Q: The target is a DUF2442 domain-containing protein from an unclassified Aureimonas: MTYRIQQAHALDNHRLRIVWTDGLTGTVDFERFMRTVPIYAALHDPAVFRDVRLYEYGHSIYWMGPDGCEIDICPDVLRAEIDPDVAAWIDTMASDQNRQSAAE

The starting binder is a nanobody, numbered sequentially along its chain: QVQLVESGGGLVQAGGSLRLSCAASGFTHLVWRMEWYRQAPGKEREGVASIRLDGHGTRYADSVKGRFTISRDNAKNTVYLQMNSLKPEDTAVYYCNVEGYSRSLGLRAYWGQGTQVTVSA

The two are predicted to dock like this:
Amino acid sequence: MTYRIQQAHALDNHRLRIVWTDGLTGTVDFERFMRTVPIYAALHDPAVFRDVRLYEYGHSIYWMGPDGCEIDICPDVLRAEIDPDVAAWIDTMASDQNRQSAAE
Amino acid sequence: QVQLVESGGGLVQAGGSLRLSCAASGFTHLVWRMEWYRQAPGKEREGVASIRLDGHGTRYADSVKGRFTISRDNAKNTVYLQMNSLKPEDTAVYYCNVEGYSRSLGLRAYWGQGTQVTVSA
């Protein structure tokens, strides 16, 4: 599945308000991600987090890190946080992806 | 148990080629991004190349564009780095980094042990 993002706005407490092009709107809690993935550590700075940007054509969101590198995330990951059908689809893809490596 | 097995490093003369691979296994969540990083002695680790599950969003450090190619084999859950026209400046330990997602685990990043690449003049 491919979902495109129409708008993304930073809220307080490391949350994002996201509107997808199909009309779904939701709030994603980014604090969960910031604890476990080191590239997102820069987002603890409120000035960095507030400056969330949208890639051309809504492919995903990103931030500019302090070293000038883009910090991004998969749009399907964002949507799965609020859309249980996408979360279930991701679990199916994970099962298929990992079945092949489980032969070891 | 999550395992990342890197291979393909070694000693090569300037102008030569190497192909690195990183096989990912033991994941129960979706591996959505695979990356290569490198770290030269006395320097900070830097990103080299990145590829997403859907094949879009392939990225390269400016210093390797046109010489290195990242690719993945979904059947083997393996990422590759084809390194051509190697320079002594490419000498570093190369690390595989794999990012996985599930709703229950959130995002998680895993690092390989690293493989040494040495490019002699």

All structures and effects on binding here come from computation, not measurement.

For the first step, predict the consequence of Y101R for target engagement.

A: Probably far weaker engagement. Tyr101, in the binder's CDR3 loop, lies against the target's Phe33, Val77, Ala80, Glu81 and Ile90, and hydrogen-bonds to Glu81. With arginine, no reliable binding arrangement emerges. Arginine could pair with glutamate in principle, but this largely nonpolar patch seems to want a ring. The starting sequence remains the working design.

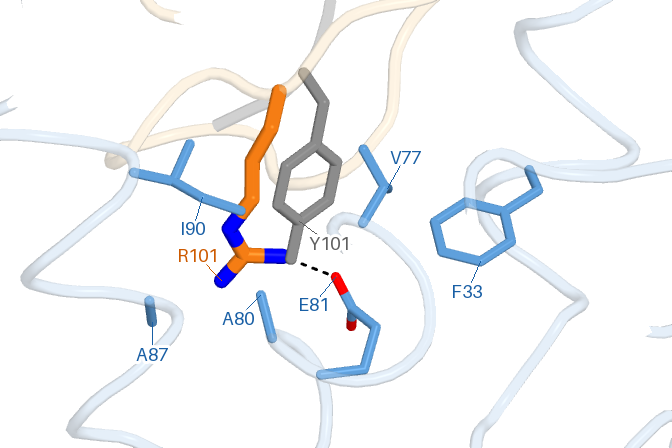
Y101R, with the old side chain gray, the new one orange, and target residues including Phe33, Glu81 and Ile90 blue. These views use one predicted model apiece and draw its polar contacts as dashes; the text counts only contacts that most of the models share.

Q: Do L30V, L53V and Y101F together make a better binder?

A: No, a far worse one is predicted, with no dependable placement on the target. Leu30 in CDR1 originally rests on the target's Ile90, Met93 and Ala94, while Leu53 in CDR2 only grazes Met93 and Gln97. Valine shortens both side chains, and phenylalanine lacks the hydroxyl that Tyr101 offers to target Glu81. Any of these could contribute.

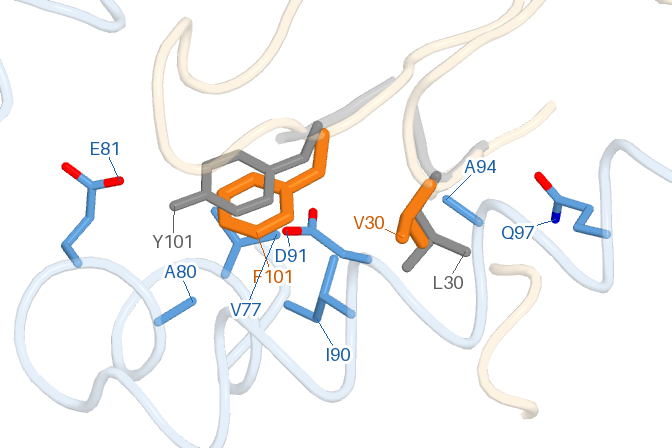
Y101F and L30V overlaid on the earlier pose, near target Glu81, Ile90 and Ala94.

Q: Could you estimate whether H29T with G106D strengthens, weakens or preserves binding?

A: Weakens it greatly, by this estimate. The backbone of His29 in CDR1 hydrogen-bonds to target Asn98, and Gly106 in CDR3 brushes target Arg32 and Phe33. The variant cannot be placed with confidence. Losing glycine's flexibility might distort CDR3, but the contacts do not settle the cause.

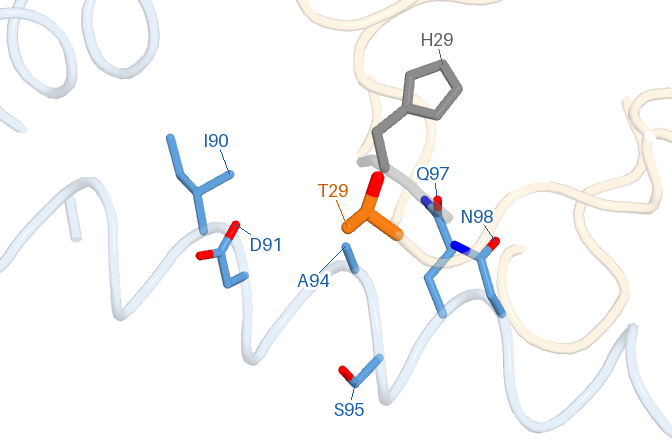
H29T overlaid on the earlier pose, near target Ala94, Gln97 and Asn98.

Q: Determine whether binding rises after L30F, Y101W and L107P.

A: Yes, predicted binding rises sharply, and all three enter the working design. Phe30 keeps leucine's partners and also reaches target Val77. Trp101 keeps tyrosine's contacts, including the hydrogen bond to target Glu81, and adds Ala87. Pro107 in CDR3 retains the contact with target Phe33 and the backbone bond to Thr36, trading Tyr40 and Val77 for Arg32.

Elsewhere, binder Arg33 gains a hydrogen bond to target Tyr40, and binder Arg103 picks up Ala88 and Asp91, although framework Asn77 leaves target Gln97. Larger rings plausibly cover the nonpolar helical surface better, and proline may stiffen the loop, but no single change can take the credit.

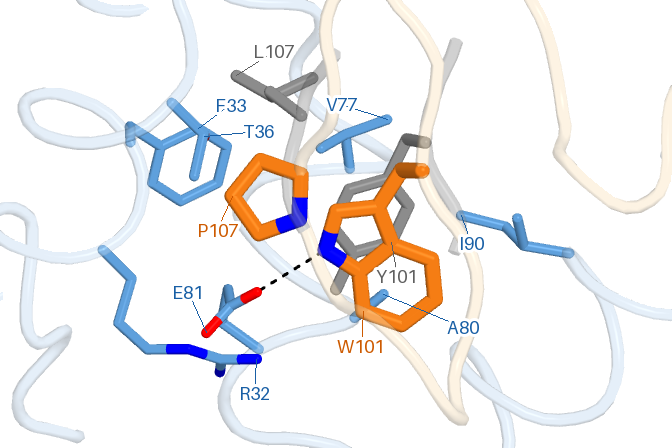
Y101W and L107P among target residues including Arg32, Phe33, Val77 and Glu81.

Q: What do H29Y and E99W do to affinity?

A: They lower the modelled affinity. Position 29 stays peripheral with either residue. Glu99 in CDR3 sits against target Val37, and tryptophan extends to Ile39 as well. However, binder Arg33 loses its own contact with Ile39 and its hydrogen bonds to target Tyr40 and the Asp72 backbone. The bulky ring may be displacing a more useful neighbor.

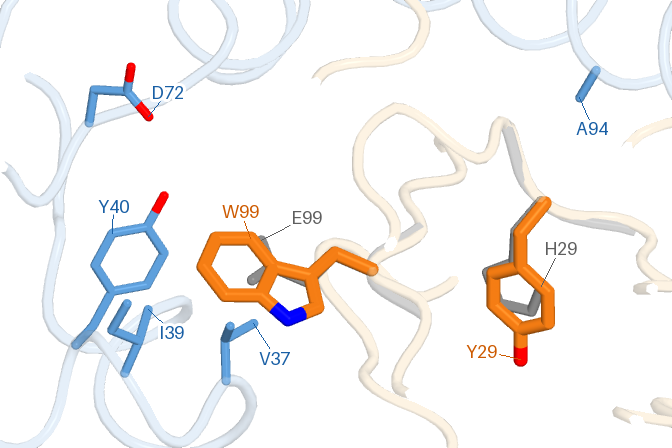
E99W and H29Y with target Val37, Ile39, Tyr40, Asp72 and Ala94.

Q: Do D54I and P107Q reduce affinity?

A: Yes, they are predicted to reduce it severely, leaving no credible bound structure. Asp54 in CDR2 only skims target Cys74 and Pro75, whereas Pro107 presses against Arg32 and Phe33. Flexible, polar glutamine may fit there poorly, though its effect cannot be separated from that of the isoleucine.

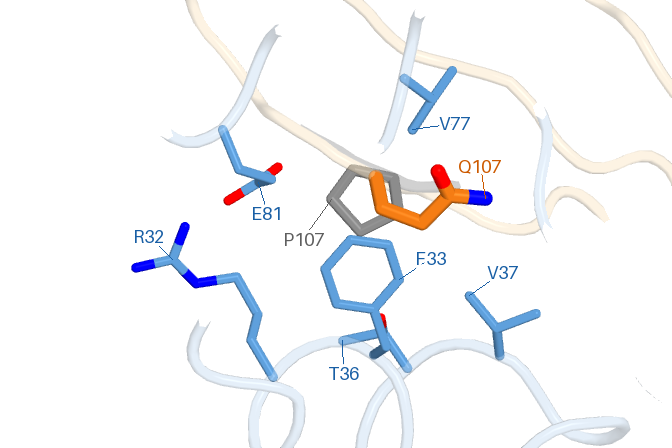
P107Q near target Arg32, Phe33 and Thr36.

Q: Predict the consequence of F30D, R103K and G106P for engagement.

A: Probably much weaker engagement, and the binder's position becomes uncertain. Aspartate brings a charge to where Phe30 meets the target's nonpolar Val77, Ile90, Met93 and Ala94. Arg103 in CDR3 lies on target Ala87 and Ala88 and forms a salt bridge with Asp91; lysine keeps the charge but alters its geometry. Proline restricts the backbone at 106. Each is a possible culprit.

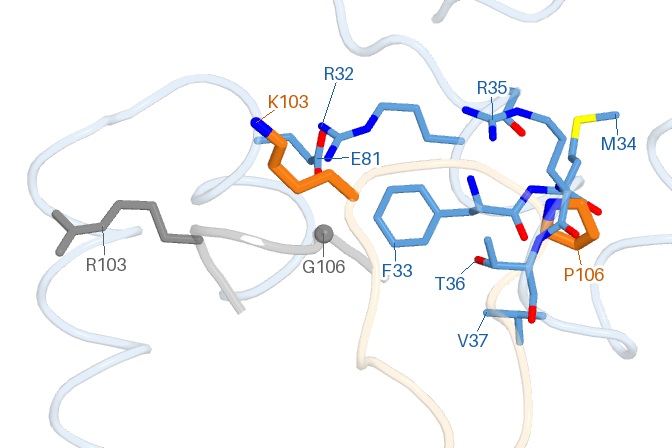
R103K and G106P overlaid on the earlier pose, near target Arg32, Phe33 and Thr36.

Q: Does N97L make this a better binder?

A: Yes, according to the prediction, and it joins the working design. Asn97, at the base of CDR3, has no lasting contact with the target, while leucine settles against its Pro38. As this change comes alone, the gain belongs to it, likely because a nonpolar side chain suits proline's hydrocarbon ring.

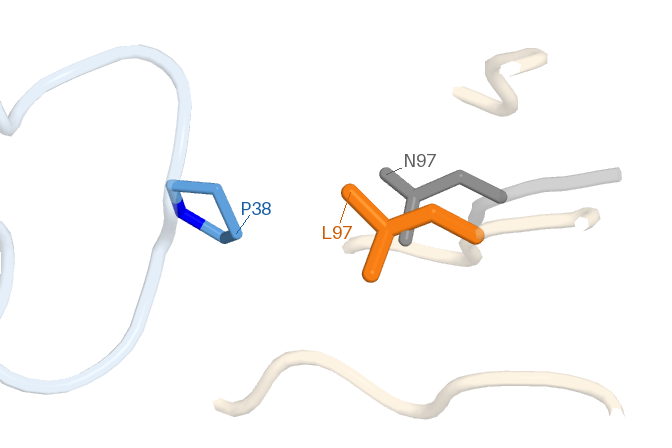
N97L beside target Pro38.

Q: What is your best estimate for R52S, L97I and L105I: is binding strengthened, weakened or preserved?

A: Weakened, by this estimate. Arg52 in CDR2 forms a salt bridge with target Asp72, which short, neutral serine cannot replace. Ile97 hardly reaches target Pro38, and position 105 in CDR3 stays at the edge of Arg32. Binder Glu35 and Arg59 gain contacts with target Ile39 and Glu70, respectively, apparently too little to compensate.

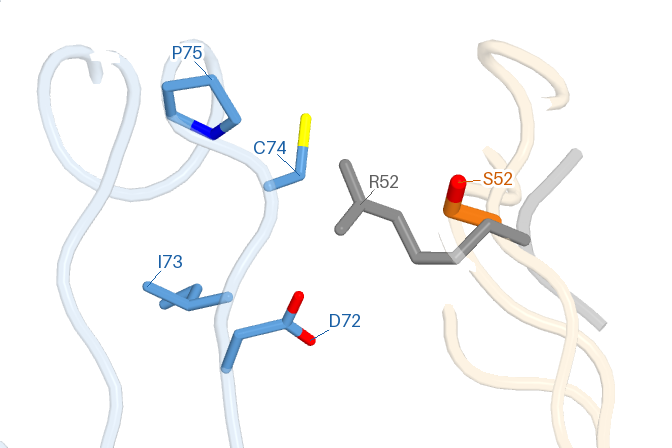
R52S near target Asp72, Ile73, Cys74 and Pro75.

Q: Determine whether binding rises after E99Y.

A: No, computed binding falls. Like tryptophan earlier, tyrosine keeps target Val37 and adds Ile39, while binder Arg33 loses the same interactions with Ile39, Tyr40 and the Asp72 backbone. With no accompanying change, this supports the inference that a large ring at 99 costs more by disturbing Arg33 than it gains in packing.

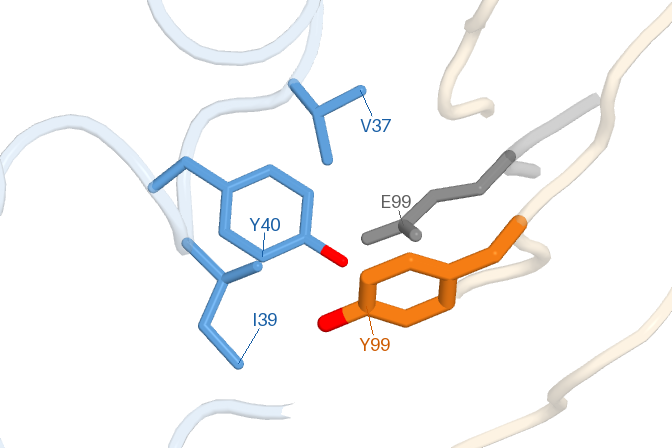
E99Y beside target Val37, Ile39 and Tyr40.

Q: What do F27L, E99Q and S102F do to affinity?

A: They lower predicted affinity substantially. Their own contacts hardly differ: position 27 in CDR1 keeps its backbone bond to target Asn98, 99 stays on Val37, and 102 in CDR3 still grazes Asp91. Yet binder Arg33 loses its bond to target Tyr40, and Trp101 its packing against Glu81, though binder Arg103 gains packing against Asp91. The damage may be indirect, and cannot be assigned to one change.

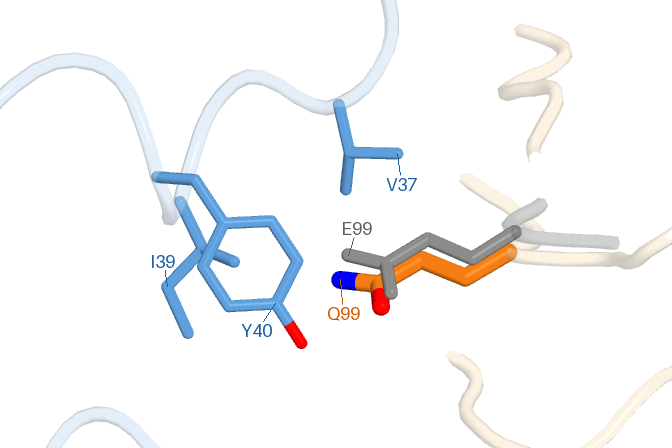
E99Q beside target Val37, Ile39 and Tyr40.

Q: Do V31I and R108Y reduce affinity?

A: No, they raise the expected affinity, and both go into the working design. Their own contacts do not explain why: position 31 in CDR1 loses its backbone bond to target Gln97, and 108 in CDR3 still only brushes Thr36 and Val37. The benefit may come through CDR2, where Asp54 now rests on target Cys74 and Arg59 on Glu70, although binder Trp32 leaves Val77.

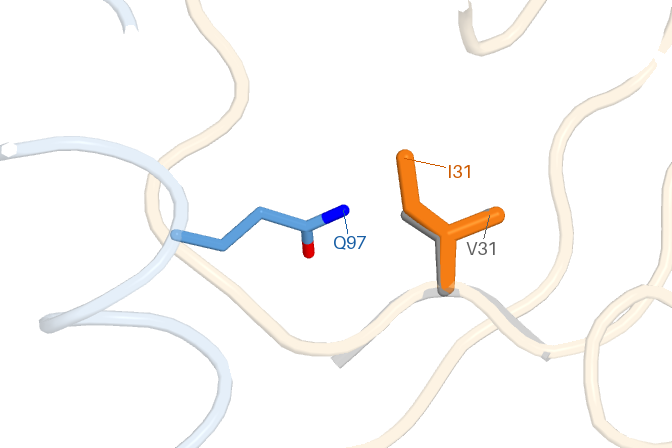
V31I near target Gln97.

Q: Predict how L97E and A109P affect engagement.

A: Probably far weaker engagement. Glutamate largely gives up leucine's contact with target Pro38, and position 109 in CDR3 moves from Val37 to Thr36. The binder shifts, breaking its Arg33 and Arg59 hydrogen bonds to target Tyr40 and Tyr55, and its Asp54 contact with Cys74. Either a charge at a nonpolar spot or a constrained backbone could be responsible.

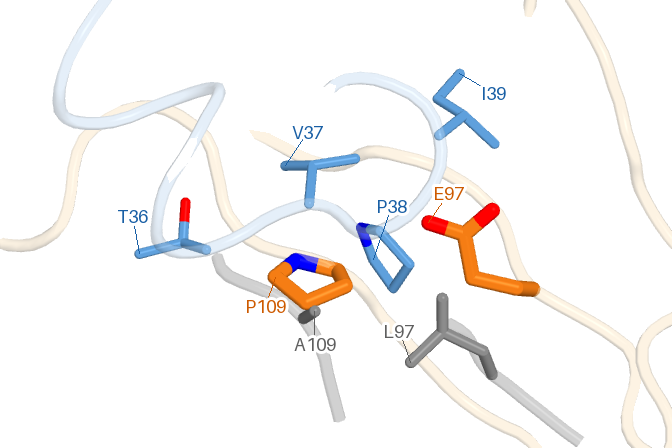
A109P and L97E with target Thr36, Val37, Pro38 and Ile39.

Q: Do H29L, L97N and W101Y make a better binder?

A: No, a worse one, as modelled. Position 29 remains marginal, and Asn97 does contact target Pro38 this time. Tyr101 keeps the hydrogen bond to target Glu81 but loses Phe33 and Ala87. Binder Trp32 replaces Phe30 on target Val77, Pro107 gains a backbone bond to Thr36, and Asp54 leaves Cys74. This fits a preference for the larger ring at 101 without isolating it.

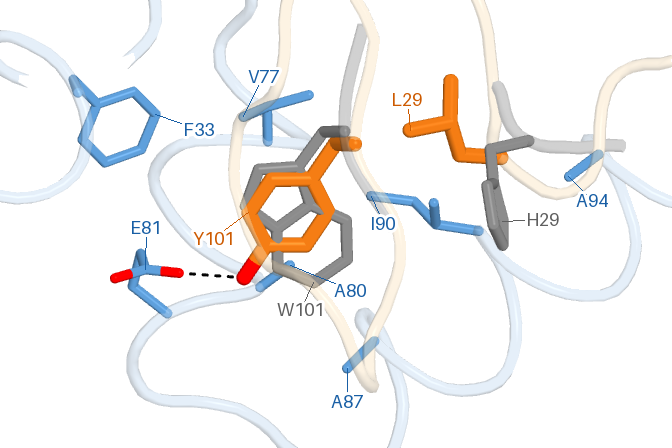
W101Y and H29L near target Phe33, Glu81, Ala87 and Ala94.

Q: Could you estimate whether L105R strengthens, weakens or preserves binding?

A: Weakens it, by this estimate. The backbone bond from 105 to target Arg32 survives, but the change brings two positive side chains close together, which may be unfavorable. Farther away, binder Arg59 loses its hydrogen bond to target Tyr55 and its salt bridge with Glu70, and binder Asp54 comes off Cys74.

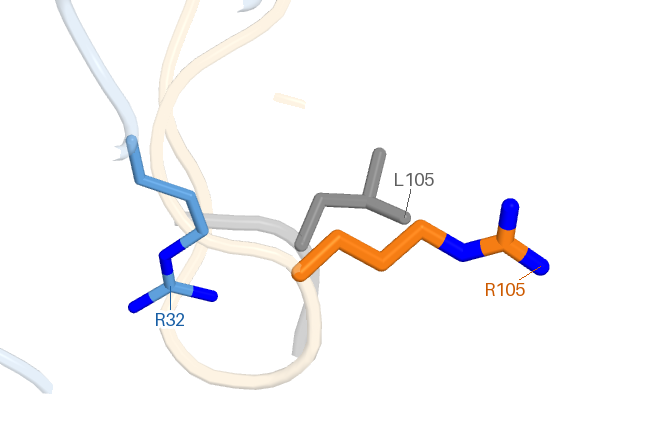
L105R beside target Arg32.

Q: Determine whether binding rises after S102V.

A: No, it is predicted to fall. Ser102 lightly touches target Asp91, whereas valine makes no consistent contact. Neighboring Arg103 loses its backbone bond to Asp91, and binder Asp54 again leaves target Cys74. Branched valine may bend the loop in a way that small serine does not.

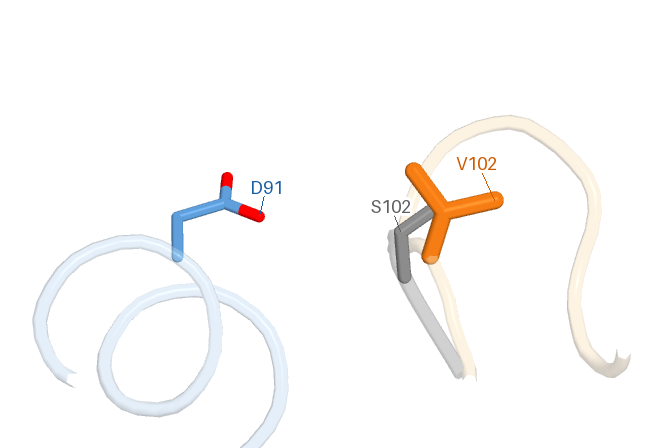
S102V near target Asp91.

Q: Which design is best overall?

A: The working design carrying L30F, V31I, N97L, Y101W, L107P and R108Y has a confidently modelled interface and is predicted to bind far better than the start: QVQLVESGGGLVQAGGSLRLSCAASGFTHFIWRMEWYRQAPGKEREGVASIRLDGHGTRYADSVKGRFTISRDNAKNTVYLQMNSLKPEDTAVYYCLVEGWSRSLGPYAYWGQGTQVTVSA

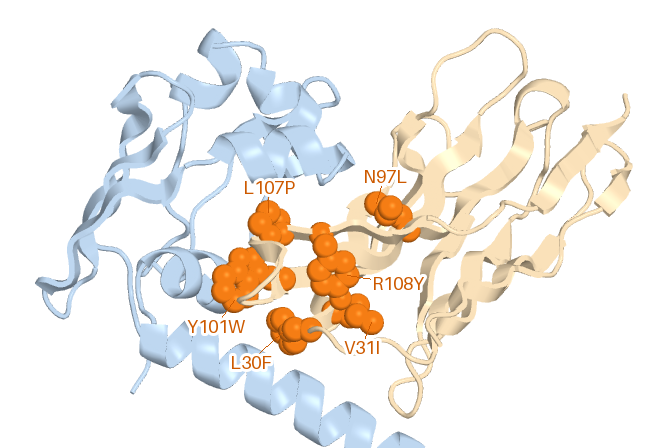
The final complex, with the target pale blue, the binder pale orange, and side chains that differ from the start as orange spheres.

Q: What does this target want from a binder?

A: The predictions favor large aromatic side chains against the target's helices: Phe30 on Val77 and Ile90, and Trp101 across Phe33, Val77, Ala80, Ala87 and Ile90, with a hydrogen bond to Glu81. Pro107 accompanies them on target Arg32 and Phe33, and the gain belongs to the three as a group. Nonpolar Leu97 helps on its own, covering target Pro38 alongside framework Tyr37 and Trp111. Ile31 and Tyr108 are favored as a pair, for unclear reasons.

The target's acidic Asp72 is met by binder Arg33, Arg52 and Arg59. Arg59 also pairs with target Glu70, and Arg103 with Asp91. The predictions favor preserving these arginines, along with the hydrogen bonds to target Tyr40 and Tyr55.

They disfavor arginine at 101 or 105, large rings at 99 and valine at 102. Acidic residues at 30 or 97 also look risky, though they appear only in combinations. Above all, they favor added packing that leaves the neighboring polar contacts intact.